Nanobody swaps against Endonuclease I from Hyphomicrobiales

Target, Endonuclease I: MLSTWSRIQESLFRRAAHPGSYNEAKRLLYNQLDDSASLYCGCTLDLRARTFDATDCGYVPRNDNDRAKRVEVEHVVPAFWLDKFHTGPTCWIKADACGSARECCLANDARFRDAHNDLVNLYPAIGELNGDRSNLPYGQIDGEARVYGQCDFEIDANLDLAEPRDDVRGDIARVYFYMSAAYGLTFPADLKAMLDEWNASDPVSPSEVTRNDNIRAVQGHANDLVSK

Starting nanobody, numbered sequentially along the chain like the target: QVQLQESGGGLVQTGGSLRLSCKASGRSIDTMRIAWSRQAPGKQREFVASIRLDDDRTYYSGSVKGRFTVSRDNAKETVYLQMNDLKPEDSAVYYCAARDIFHLAVTEDEYDYWGRGTQVTVSS

Folding the sequences together gives this model.
């Protein structure tokens, strides 16, 4: 018979479920987390109001559109990748009964649903940048001009790369490693090598720890790479 | 391993239209960028148009924008280039090429797979 403390520890380890839907995951992000800056531009956020201040980060929209004016939830490991880099059967199959391929994954594949809704992988971002990033791998881009004002986020549509600012590269790398271990994702070797470099050169920050603790409080598990 | 086969080339009058096809086989191309390039005799190969198959975004060179349209047939693993308002300077061998977007590219012209090409000739 396990000791009382051992049973308490097992209960806490097994208590957490992933958010039951993407809408619930977003609700938890906006209402229970404490992110103070948008992912790609570092703009000051009011997460409860779902607004950001473009002037303190120097963000200027590339296009005049509604997405440039709102906060959206970014999948750091894109939703498409959660299917494509898993070795099991694909769920990414459009069908009338469930809709788009992504919606069909959410309806039919519990592992995909858990990964898709995991708060560790979800960050507040400016909508235009969330949209422009799309499914692109992160990388480093030499010589690209900034097209979002002073925001240090670059996209190279010819190389199919998105270059995040230095301050979040470690955060991103640790999310990728967490998602790989938690959901059985195998990323290309050159990407993994770059992420190893990012993890080493941009160590865990206090804000990253705070975010991770808040995530653990609301979903019962978080990224152990951040605590250590 | 992807094999690409172009078809649909031929002779057409100035102002006419053609549709080229690029049929892929070997494996799924849903993670790829499919590009059309062309090469006229004595000239360097140049980019024409491309489509990302993960999100259907399209890109066009300035010389063809508004006249050419790239698209896909989801059911047949085929990418099309619709060429309208053709001009003699569009005469070239047209190639399709593919690159997986999840492998970090070094240059914008670095494609892993190439077709054999199809000739388009636009007469005066």

All structures and binding outcomes here were computed, and none has been checked by experiment.

The first candidate was F102P, in the nanobody's CDR3. F102 had rested against F80, W81 and F85, an aromatic patch on the target's helical surface. Here the swap sharply lowered predicted binding. No reliable placement of the nanobody emerged. Proline probably offered too little side chain to cover the patch, and its ring may have bent the loop. The starting sequence remained the template.

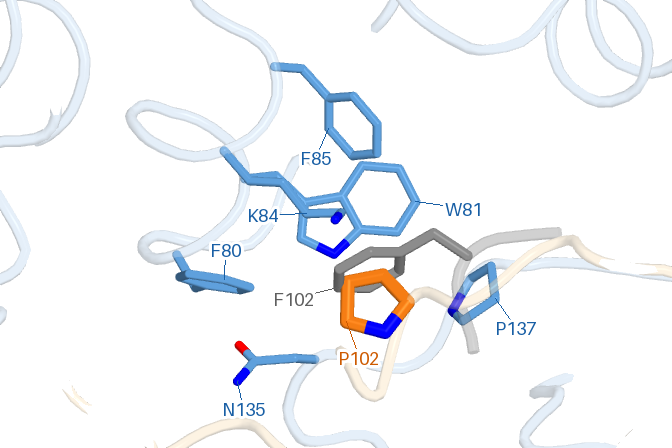
F102P near target F80, W81 and F85, with the old side chain in gray, the new one in orange and target residues in blue. Dashes in these pictures mark polar contacts in a single prediction; only those that persist from model to model count as bonds in the text.

Next came Y59M+F102L. Y59, in CDR2, had only grazed target A157, while F102 lay on the aromatic patch. This candidate gave a predicted affinity gain and became the template. L102 kept target W81 and F85 and traded F80 for P188, and the nanobody's T31 and I101 now also reached W81. M59 brushed target A157 and N158. A branched, nonpolar leucine may have let its neighbors settle closer to the patch, but the swaps arrived together and neither could be credited alone.

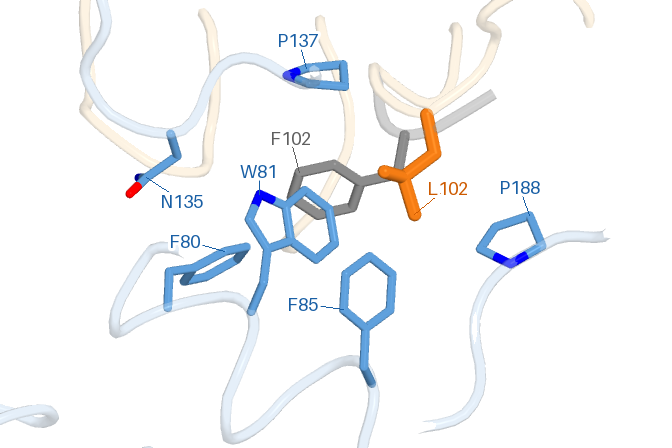
F102L among target F80, W81, F85 and P188.

L102R+L104K changed two CDR3 leucines. L102 had touched target W81, F85 and P188, and L104 had touched target P137, D190 and L191. In short, the prediction was much worse. The model found no convincing complex. Both swaps put positive charge on largely nonpolar surface, where shedding water would be costly, though their shares of the damage were unknown. Both were dropped.

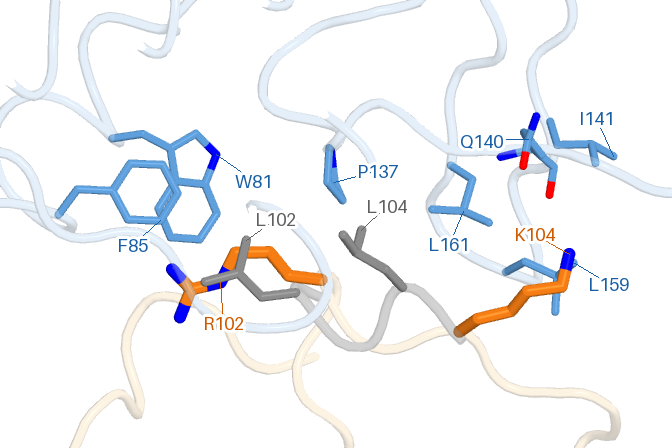
L102R+L104K laid onto the template's pose, near target W81, F85 and P137.

R57H+M59W was a CDR2 candidate. R57 had hydrogen-bonded to the backbone of target G131, and M59 had lain at the fringe of target A157 and N158. With this pair in place, the nanobody was expected to bind less well. H57 held no lasting contact, while W59 leaned on A157. Histidine was probably too short to reach G131, although the bulky tryptophan could also have contributed. The template was unchanged.

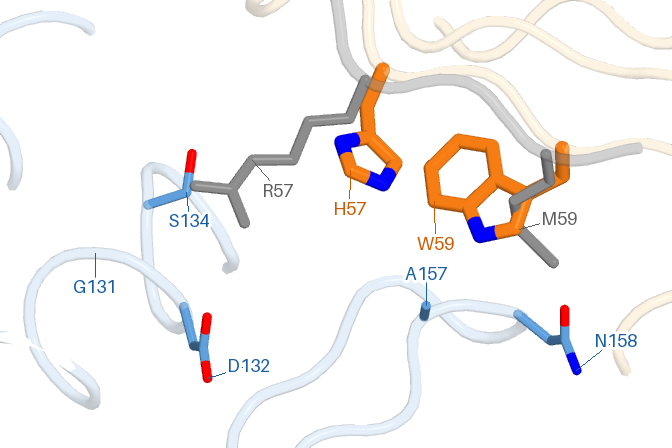
R57H+M59W near target G131, A157 and N158.

R33P altered CDR1, where R33 had made a salt bridge to target D160 and a hydrogen bond to the backbone of target A157. Here modelled binding fell steeply. The candidate had no trustworthy bound position. Proline could supply neither the charge nor the hydrogen bond, and it may also have distorted the backbone. R33 stayed.

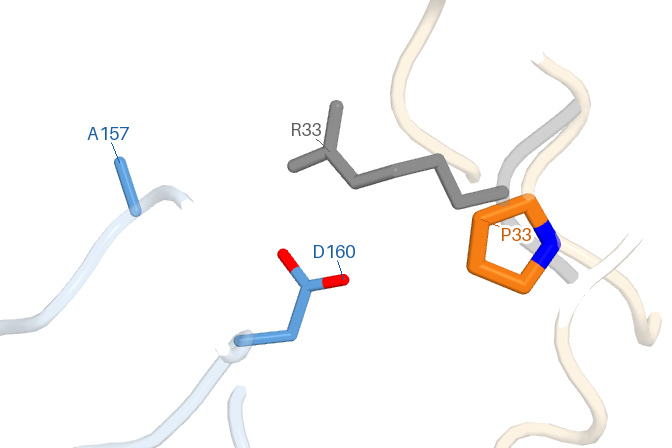
R33P laid onto the template's pose, beside target A157 and D160.

R52T shortened a CDR2 residue that had lain against target L136. The result was a predicted affinity loss. T52 hydrogen-bonded to target D160, and the nanobody's L53 picked up target F80, W81 and N135. However, its D54 let go of target F80 and N135, and its R57 lost the bond to target G131. The long arginine seemed to help seat CDR2, and the new contacts apparently did not repay the rearrangement. R52 was retained.

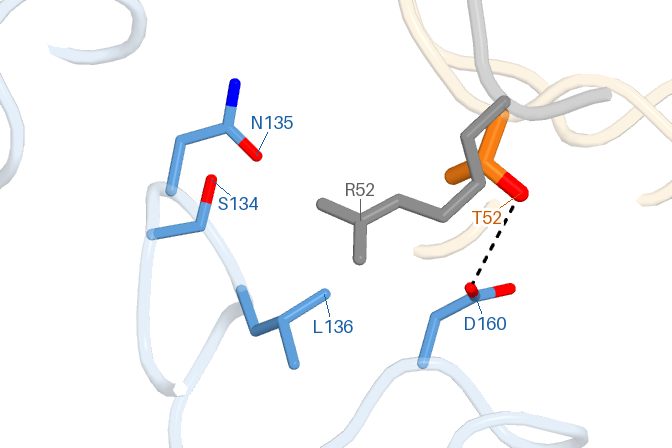
R52T near target N135, L136 and D160.

L102Y put an aromatic ring in place of the CDR3 leucine that touched target W81, F85 and P188. In a word, the computed outcome was worse. Y102 met target F80, W81, F85 and P137. The nanobody's R52 gained a salt bridge to target D160, and its L104 gained a backbone hydrogen bond to target D190 and contact with M194. Meanwhile its T31 and I101 lost target W81, and its D54 lost the hydrogen bond to target N135. As with the original phenylalanine, the ring appeared to keep its neighbors away from W81. The template kept leucine.

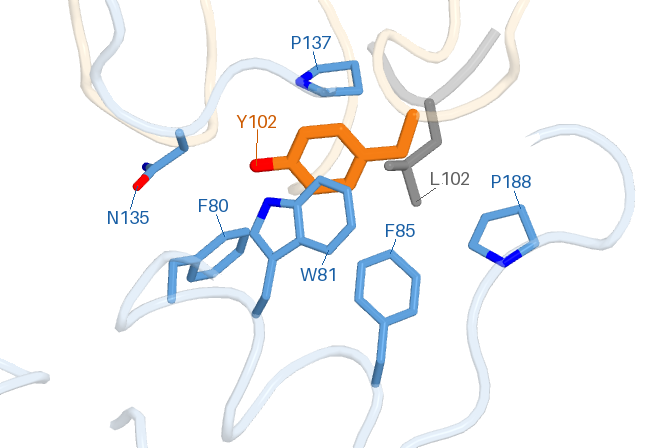
L102Y among target F80, W81, F85 and P137.

D30W+R33N replaced two charged CDR1 residues. D30 had paired with target K84, and R33 had paired with target D160 while bonding to the A157 backbone. With these swaps, the nanobody was predicted to bind more weakly. W30 lay against K84 and N33 hydrogen-bonded to D160, but both salt bridges and the A157 bond were gone. The nanobody's T31 also lost target F80, while its R99 gained target L159. Neutral contacts were probably poor substitutes for charge pairs, though the cost could not be divided between the swaps. Neither was kept.

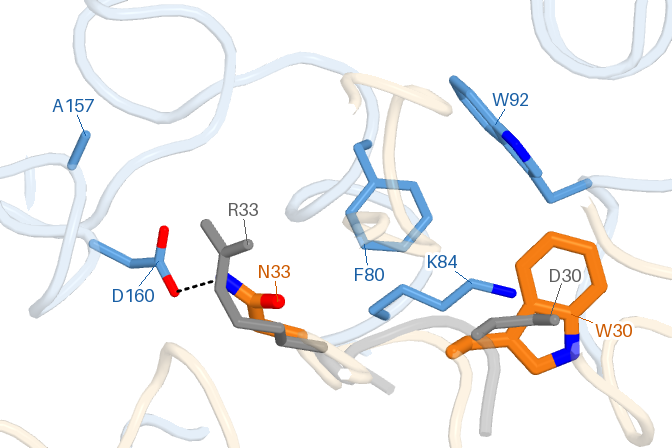
D30W+R33N near target K84, A157 and D160.

R99Q changed a CDR3 arginine that had formed a salt bridge with target D160 and a hydrogen bond with the backbone of target N158. Here the swap cut predicted binding severely. No dependable docking was found. Glutamine can donate hydrogen bonds but is shorter and uncharged, which suggested that this site needed arginine's reach, its charge or both. R99 remained.

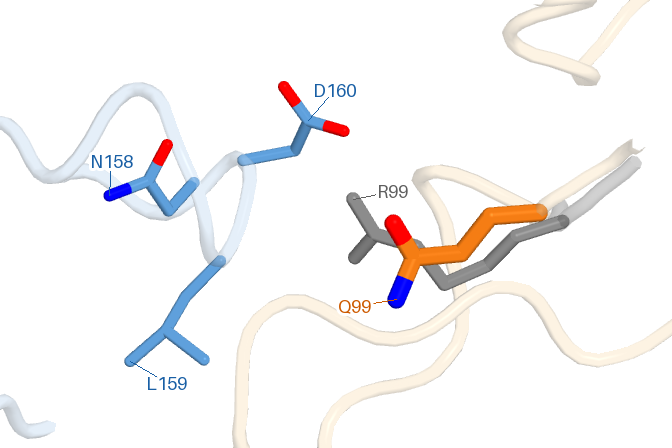
R99Q beside target N158, L159 and D160.

D30E lengthened the CDR1 acid that had paired with target K84. This candidate came out at about parity in predicted affinity. E30 kept the salt bridge and also lay against K84. The flexible lysine could presumably accommodate either length of acid. The template kept D30.

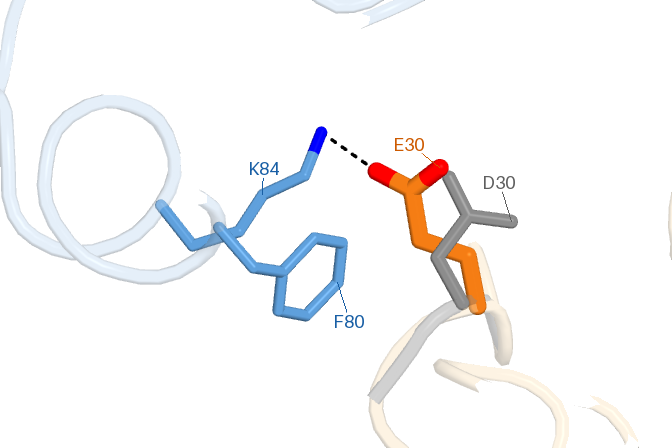
D30E near target F80 and K84.

T31S removed a methyl group from a CDR1 residue that had touched target F80, W81 and K84. The modelled effect could be summed up as roughly neutral. S31 still met F80 and W81 but no longer K84, so that contact seemed to add little. T31 stayed in the template.

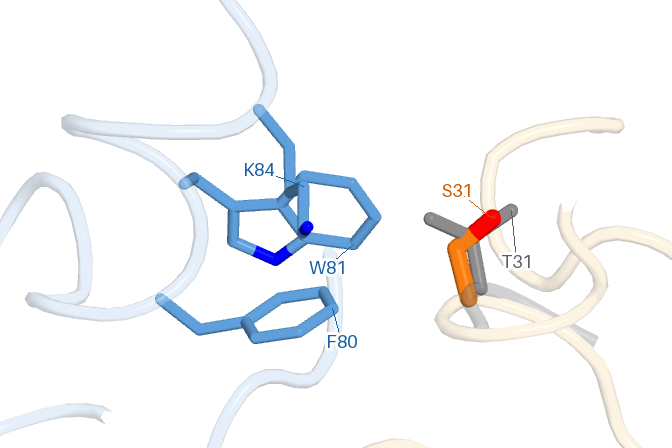
T31S beside target F80, W81 and K84.

T31I+L102Q changed both CDR1 and CDR3 at the aromatic patch. T31 had contacted target F80, W81 and K84, and L102 had contacted target W81, F85 and P188. With both swaps in place, expected binding was poorer. I31 and Q102 kept all of those partners, and Q102 added target P137, so the contacts alone did not explain the drop. Burying a polar amide among nonpolar rings was one plausible cost, and crowding by isoleucine was another. The pair was set aside.

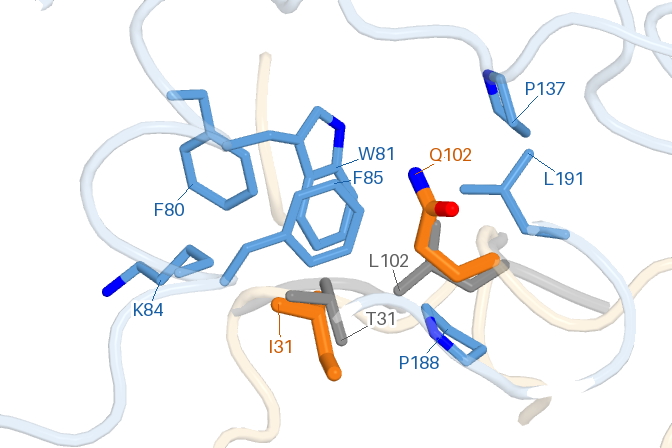
T31I+L102Q among target F80, W81, K84, F85 and P188.

D54S replaced a CDR2 acid that had touched target F80 and hydrogen-bonded to target N135. Here the swap raised predicted binding, and the candidate became the template. S54 kept both contacts and added a hydrogen bond to N135 through its own backbone. The nanobody's R52 also formed a salt bridge with target D160. A small, neutral hydroxyl probably sat more comfortably beside the F80 ring, and removing the nearby acid may have freed R52 to pair with the target.

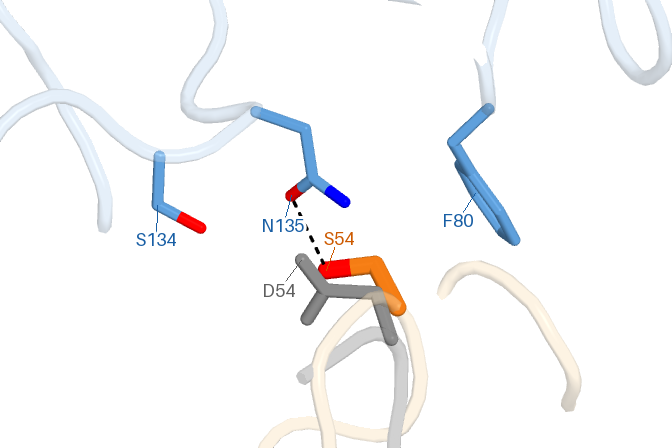
D54S near target F80, S134 and N135.

D30P was tried on the new template, where the CDR1 aspartate lay against target K84 and formed a salt bridge with it. The outcome was a loss in predicted affinity. P30 only skimmed target F80 and K84, although the nanobody's M59 gained contact with target A157 and its R99 with target L159. Losing the charge pair was the likely cause, consistent with the tolerance for glutamate, and a stiffer backbone may have added to it. D30 was kept.

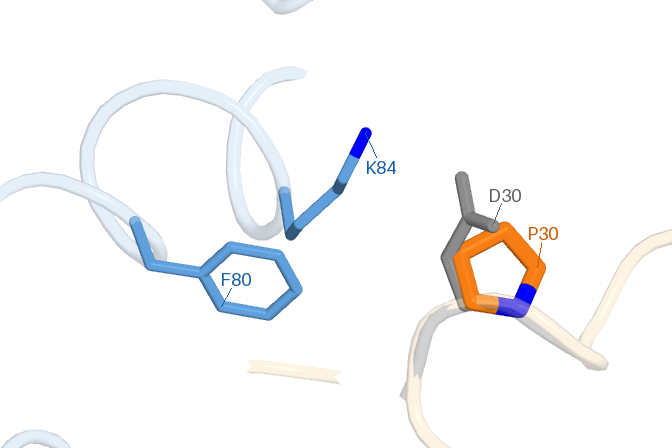
D30P near target F80 and K84.

The best design overall carried D54S+Y59M+F102L. It had a confidently modelled interface and was predicted to bind better than the starting nanobody.

Final sequence: QVQLQESGGGLVQTGGSLRLSCKASGRSIDTMRIAWSRQAPGKQREFVASIRLSDDRTMYSGSVKGRFTVSRDNAKETVYLQMNDLKPEDSAVYYCAARDILHLAVTEDEYDYWGRGTQVTVSS

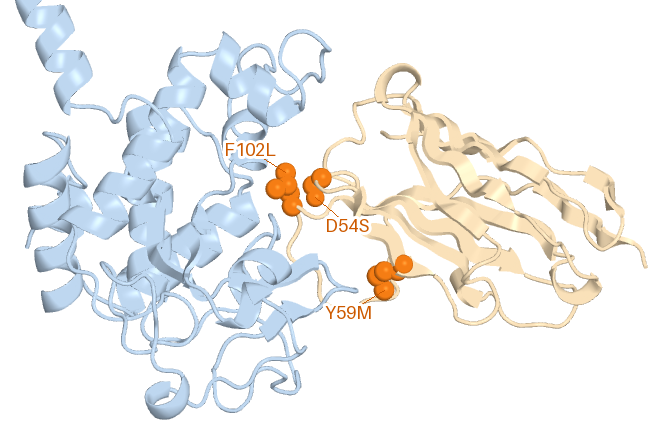
The whole final complex, with the target in pale blue, the nanobody in pale orange and the side chains that differ from the start as orange spheres.

Taken together, the predictions favored a binder that covered the target's F80, W81 and F85 patch and matched the charges around it. On the patch they favored a medium-sized nonpolar side chain at nanobody position 102, where leucine beat tyrosine, flanked by I101 and a small threonine or serine at 31. Around target D160 and the A157 and N158 backbone, they favored arginines at nanobody positions 33 and 99. They also favored arginine at 52, reaching target L136 and D160, and less certainly at 57, reaching target G131. Target K84 was best met by aspartate or glutamate at nanobody position 30, and target N135 by a small, neutral serine at 54. The value of methionine at 59 was never isolated.

The predictions argued against proline at nanobody positions 30, 33 and 102, and against trading salt bridges for neutral contacts. Candidates with polar or charged side chains at 102, or lysine at 104, also fared worse, though the glutamine, arginine and lysine swaps were each tried only as part of a pair. New contacts did not reliably improve predicted binding when they displaced existing ones.